# Nanobody swaps against a bacterial ParE-like toxin domain-containing protein

Target sequence: MQSRTTRQFWRLFRDLPFPAQRDAKRAYRLFQSNPAHPGLQFKRLEGEDNIYSVRIGLEYRALAVMKKDRVVWYWIGGHSEYDHLV

Starting nanobody: QVQLVESGGGLVQAGGSLRLSCAASRRTSDLLQAAWFRQAPGKEREFVAKIIIVVEFTTYGDSVKGRFTISRDKGKNTVYLQMDSLKPEDTAVYYCAAPGIYYSGGRSRTYEYWGQGTQVTVSS

In silico complex, binder last:
Amino acid sequence: MQSRTTRQFWRLFRDLPFPAQRDAKRAYRLFQSNPAHPGLQFKRLEGEDNIYSVRIGLEYRALAVMKKDRVVWYWIGGHSEYDHLV
Amino acid sequence: QVQLVESGGGLVQAGGSLRLSCAASRRTSDLLQAAWFRQAPGKEREFVAKIIIVVEFTTYGDSVKGRFTISRDKGKNTVYLQMDSLKPEDTAVYYCAAPGIYYSGGRSRTYEYWGQGTQVTVSS
Repeated sequence: MQSRTTRQFWRLFRDLPFPAQRDAKRAYRLFQSNPAHPGLQFKRLEGEDNIYSVRIGLEYRALAVMKKDRVVWYWIGGHSEYDHLV
Repeated sequence: QVQLVESGGGLVQAGGSLRLSCAASRRTSDLLQAAWFRQAPGKEREFVAKIIIVVEFTTYGDSVKGRFTISRDKGKNTVYLQMDSLKPEDTAVYYCAAPGIYYSGGRSRTYEYWGQGTQVTVSS
């Protein structure tokens, strides 16, 4: 499974507090080695066929779109912002 | 704050076409996503289509898939809904919705910003 990011994702990433940035990098490395790692909670959003989320620490999430076998990360943000999404 | 204004509704015969527009008060590149919903009298609001702006990924409700196309104008603050092969059951008030600026997402059940709605009536 290939993984890609958008420019918007990196803008959002840079706006995160440093500890969250570190957690996101750790989550990305885990995703590359084992997308099924239970700490990631990589899962399809309810009611969506091609939109997925992962957990980043306790307070953050990232969102991706699945295009064929490619995952394109387009959003990262805090818990409260995520609740407006799902 | 985002203000959304729909236009393009009207009366059309079955088999016809309409194009709805949703003008946003901010650049669409500042939005994470935009969506169209519709509500017929006595029915629950129904998801029609959405677009995740930055990746231009589109999703459609089952009842409109293949007939409707959501898109956006990169040069304007506008999202469109092209409606082809219209049927009487497409008659509804159509709403444009957005969850906020690009720091907020578009949860389908918790859209924060809504337009006033535009009436689409499809006659037999």

All structures and binding outcomes here were computed, and none was measured.

## CDR3 and the target's C-terminal end

The first round made the swap P99R (numbering runs sequentially along each chain). The binder's Pro99 had no stable contact with the target. Predicted affinity increased greatly, and this became the working design. Arg99 formed a salt bridge with target Glu81 and lay against Leu85, probably benefiting from both its charge and its reach. The binder also shifted, adding contacts with target Gln8, Ile51 and Glu81.

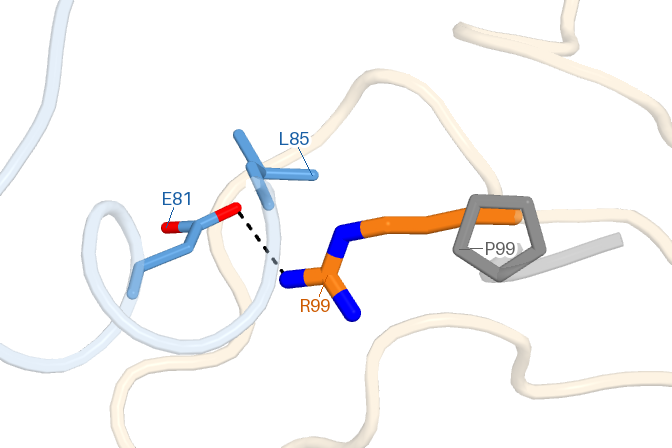
P99R beside target Glu81 and Leu85, with the old side chain in gray (overlaid on the new pose), the new one in orange and target residues in blue. Dashes in these pictures mark polar contacts in a single prediction; only those that persist from model to model count as bonds in the text.

E112K reversed the charge of binder Glu112, which had no regular partner on the target. The swap was expected to hurt and was dropped. Lys112 found no partner either, and minor changes elsewhere left the result unexplained.

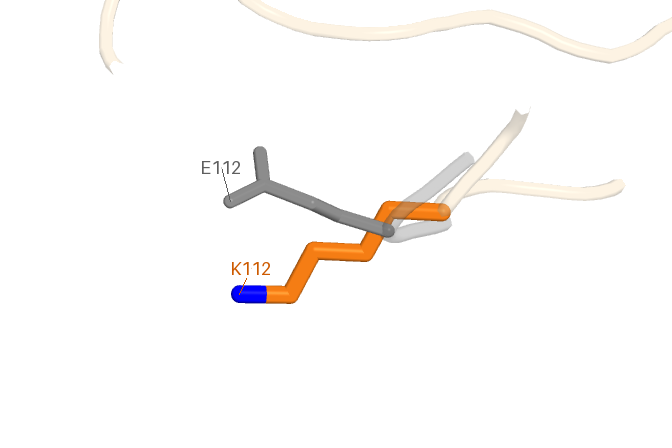
E112K, with no target residue near enough to draw.

## The surface around target Tyr74

L32A shortened Leu32 in CDR1, which rested against target Tyr74, Trp75 and Leu85. Predicted affinity decreased sharply, so leucine stayed. Ala32 only grazed target Leu85, suggesting that a methyl group was too small to cover this hydrophobic patch.

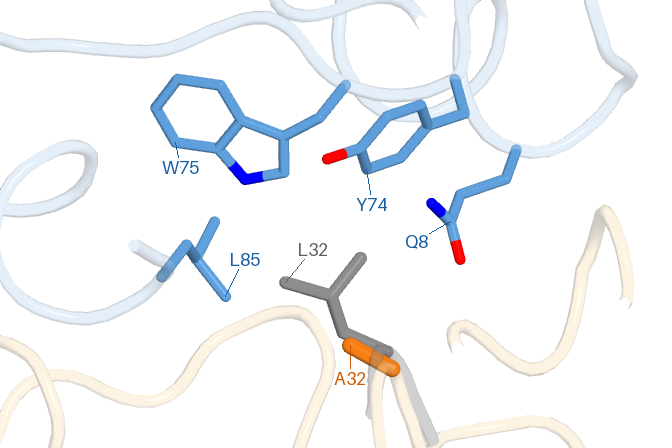
L32A with target Gln8, Tyr74, Trp75 and Leu85.

I52Y replaced Ile52 in CDR2, another neighbor of target Tyr74. The variant was expected to be a much weaker binder and was set aside. Tyr52 kept that contact, reached target Ile51 and hydrogen-bonded to Glu48. These gains did not explain the result, though altered contacts in the other loops hinted that the bulky ring changed how the binder sat.

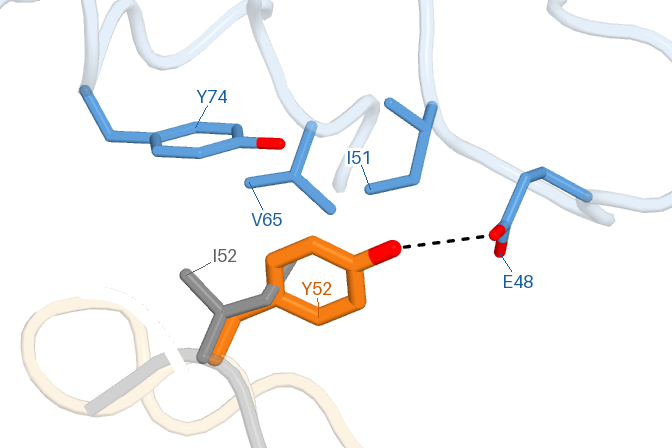
I52Y among target Glu48, Ile51, Val65 and Tyr74.

## Around target His84 and Gln8

S108G removed the side chain of binder Ser108, which leaned on target His84. Predicted affinity was essentially unchanged, and serine was retained. Gly108 hydrogen-bonded to the same histidine through its backbone, so a side chain appeared unnecessary.

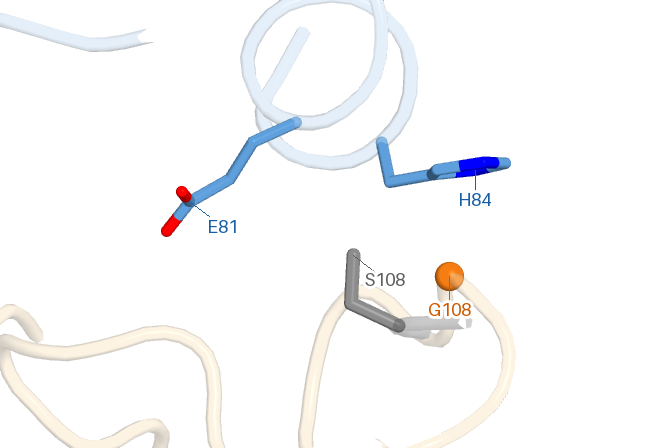
S108G near target Glu81 and His84.

In CDR2, V54S replaced a valine lying against target Thr6 and Gln8. This was expected to help, and it joined the working design. Ser54 kept both contacts and added a hydrogen bond to Gln8, while the CDR1 backbone gained bonds to target Gln8 and Arg11. A small hydroxyl side chain may have suited this polar spot, at least with the loops as they then stood.

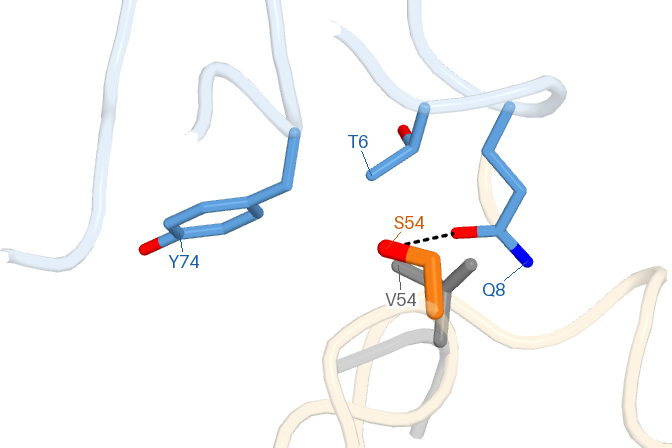
V54S with target Thr6, Gln8 and Tyr74.

R109K exchanged binder Arg109, which just brushed target His84, for another positive residue. It was expected to make little difference and was not adopted in this round. Lys109 made the same glancing contact, consistent with a peripheral position.

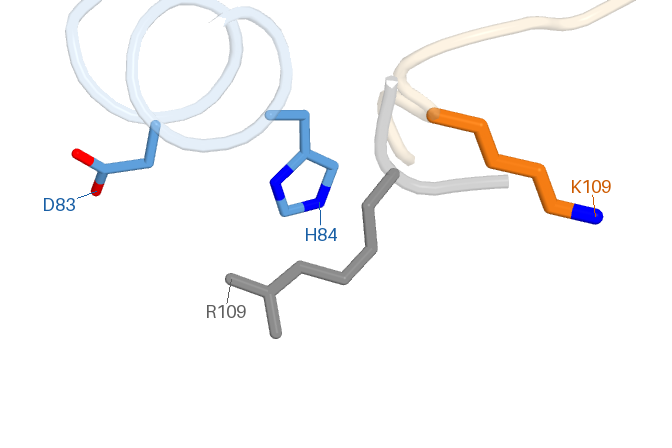
R109K beside target Asp83 and His84.

## The target's Glu48 loop and the CDR3 edge

The next round combined F57Y/R107S/R109K. Binder Phe57 sat against target Asn50, Ile51 and Val65, while binder Arg107 had no lasting contact and Arg109 skimmed target His84. Predicted affinity increased, and all three swaps entered the working design.

Tyr57 preserved the ring contacts and hydrogen-bonded to target Glu48 and the Asn50 backbone. Binder Thr59 also bonded to Glu48, and binder Val55 reached target Tyr74. Ser107 and Lys109 gained no contacts, making the tyrosine a plausible contributor, but F57Y was never tested alone.

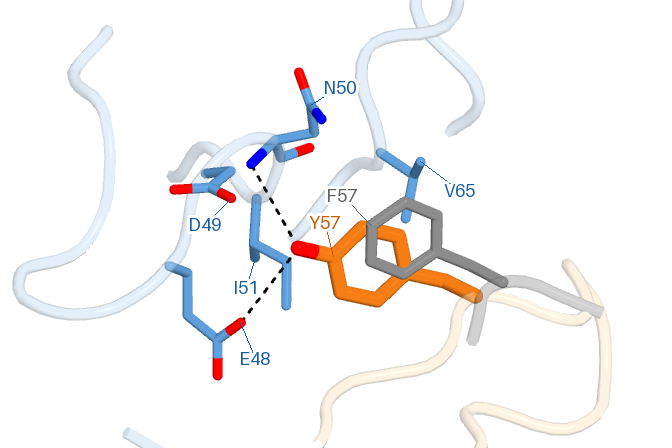
F57Y with target Glu48, Asp49, Asn50, Ile51 and Val65.

T110V put a methyl in place of the hydroxyl of binder Thr110, which hydrogen-bonded to the backbone of target His84. Predicted affinity held about level, and threonine stayed. Val110 lost the bond and hardly met the histidine, so that bond seemed dispensable.

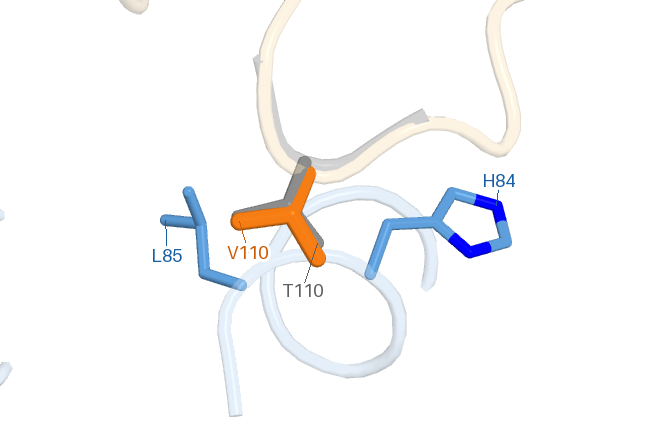
T110V next to target His84 and Leu85.

Y57I removed the binder ring that spanned target Asn50, Ile51 and Val65, along with its hydrogen bonds to the Glu48 loop. The result was expected to be a weaker binder and was discarded. Ile57 touched only Val65, probably because it was too short to reach the loop.

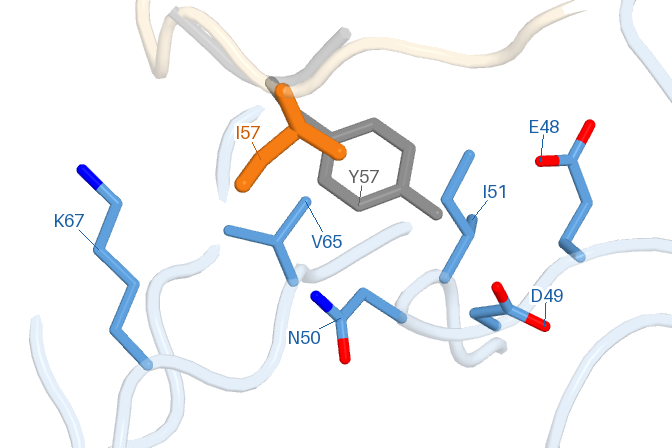
Y57I facing target Glu48, Asp49, Asn50, Ile51, Val65 and Lys67.

## CDR1 and its neighboring loops

L32I/S104P/E112K changed the binder leucine on target Tyr74, Trp75 and Leu85, plus two CDR3 residues without steady contacts. The combination was expected to hurt considerably and was rejected. Ile32 lost target Leu85, Pro104 met target Leu63 and Trp75, and Lys112 remained unpaired. CDR2 also lost its hydrogen bonds to target Glu48 and a contact with Tyr74. E112K had been unfavorable alone, but each swap's share could not be separated.

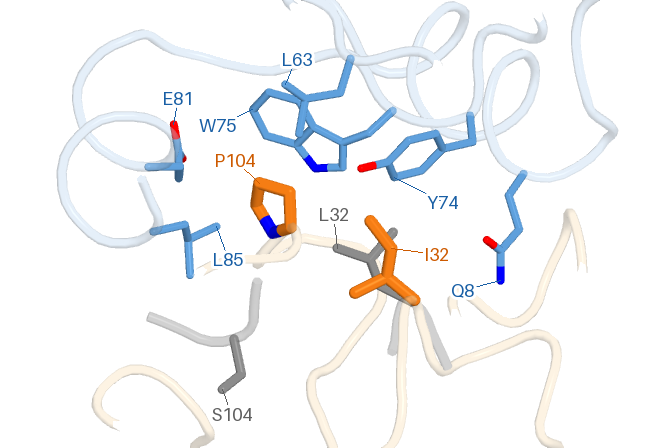
L32I/S104P with target Gln8, Leu63, Tyr74, Trp75, Glu81 and Leu85.

L32I/A34S/T110V altered the same leucine, the non-contacting binder Ala34, and the threonine bonded to target His84. Predicted affinity decreased, and the working design stood. Ile32 kept the leucine's partners this time, Ser34 made no contact and Val110 lost the hydrogen bond. The salt bridge from binder Arg99 to target Glu81 also disappeared. Since T110V alone had been neutral, one or both CDR1 swaps may have disturbed the local fit.

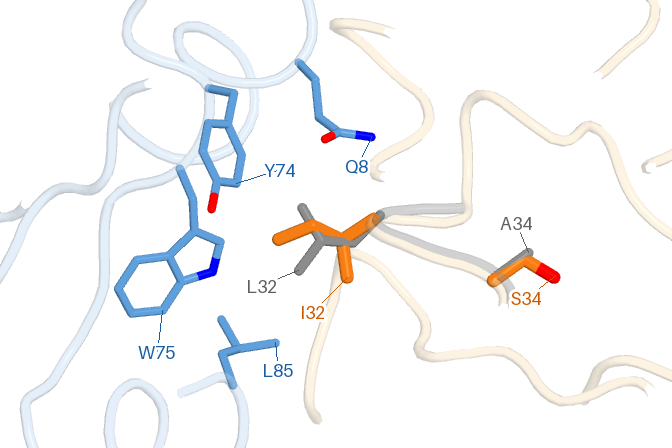
L32I/A34S near target Gln8, Tyr74, Trp75 and Leu85.

Q33L replaced binder Gln33, which made only faint contact with target Leu85. It was expected neither to help nor to hurt, and was left out. Leu33 was just as marginal. Binder Tyr57 and Thr59 lost their hydrogen bonds to target Glu48, suggesting that those bonds were not essential.

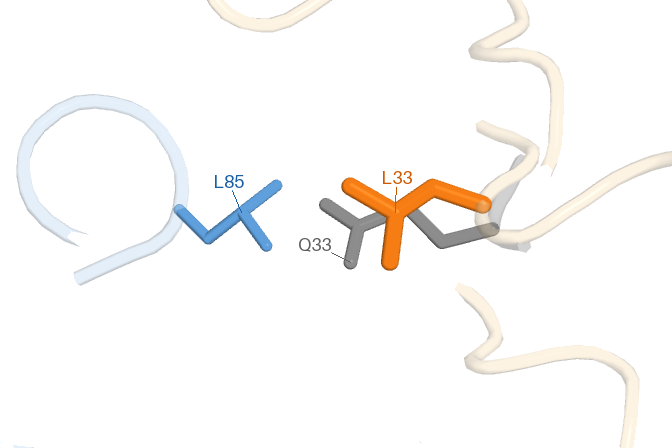
Q33L beside target Leu85.

T28D/E56D/T110V involved all three binder loops: Thr28 grazed target Gln8, Glu56 had no stable partner, and Thr110 bonded to target His84. Predicted affinity stayed about the same, and none of the swaps was kept. Neither aspartate engaged the target, and binder positions 108 and 110 both lost their bonds to His84, again pointing to a tolerant edge.

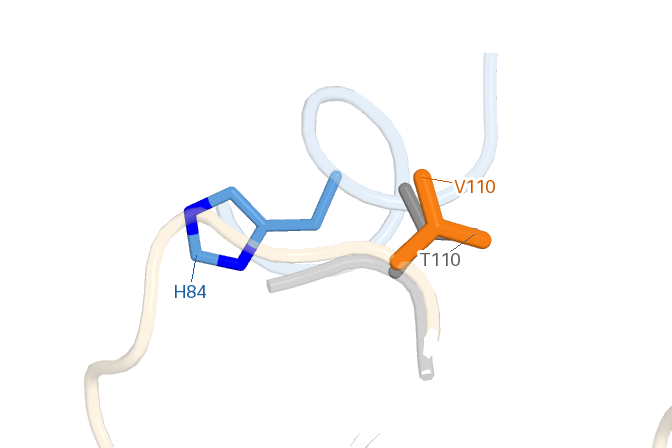
T110V with target His84.

## CDR2 beside target Thr6 and Gln8

S54Y enlarged binder Ser54, which touched target Thr6 and hydrogen-bonded to Gln8. The swap was expected to hurt and was not carried forward. Tyr54 contacted target Thr6, Arg7 and Gln8 without the hydrogen bond, and its ring may have been too large for the site.

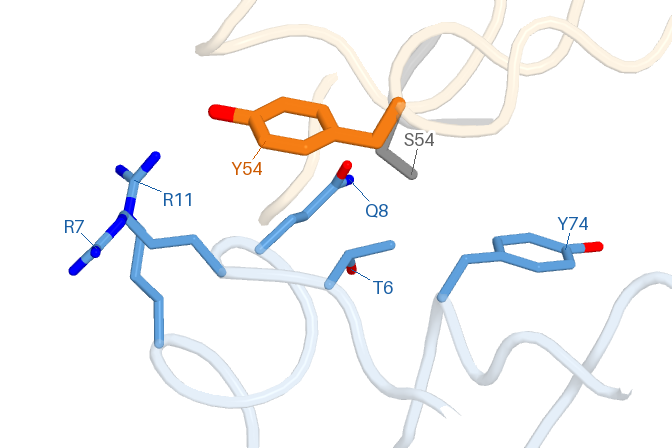
S54Y among target Thr6, Arg7, Gln8, Arg11 and Tyr74.

S54V returned that serine, with its contacts to target Thr6 and Gln8, to the original valine. Predicted affinity barely moved, and serine remained. Val54 touched both residues but made no hydrogen bond. Serine's earlier advantage therefore seemed to depend on the surrounding sequence, and bulk explained the tyrosine result better than the lost bond did.

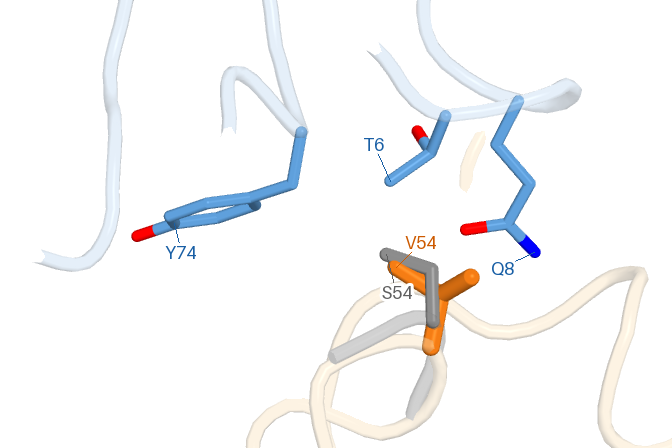
S54V with target Thr6, Gln8 and Tyr74.

## The whole interface

The best design carried V54S/F57Y/P99R/R107S/R109K. It was expected to be a much stronger binder than the start, with moderate confidence in its modelled interface.

Final sequence: QVQLVESGGGLVQAGGSLRLSCAASRRTSDLLQAAWFRQAPGKEREFVAKIIISVEYTTYGDSVKGRFTISRDKGKNTVYLQMDSLKPEDTAVYYCAARGIYYSGGSSKTYEYWGQGTQVTVSS

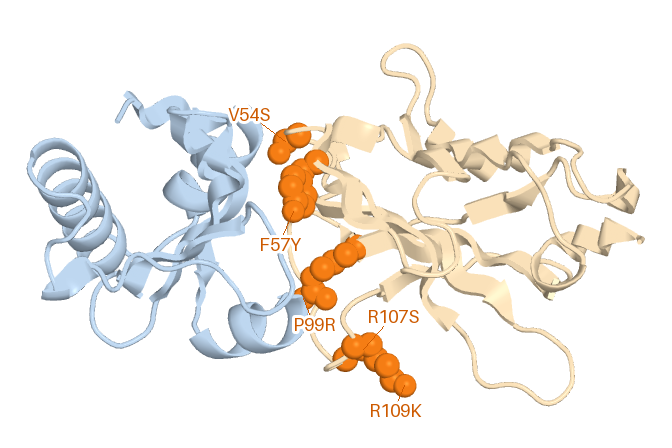
The final complex, with the target in pale blue, the binder in pale orange and side chains changed from the start as orange spheres.

The predictions favored arginine at binder position 99, reaching target Glu81 and Leu85, and leucine at 32, covering target Tyr74, Trp75 and Leu85. In CDR2 they favored a compact hydrophobic residue at 52, a small one at 54, and an aromatic ring at 57 across target Asn50, Ile51 and Val65. Salt bridges from binder Asp30 to target Arg11 and from binder Lys50 to target Glu48 were present but untested, as were the contacts of binder residues 101 to 103.

Swaps facing target His84 mattered little. The predictions argued against shrinking binder Leu32 or including its isoleucine replacement in the combinations tried, placing tyrosine at 52 or 54, removing the ring at 57, and putting lysine at 112.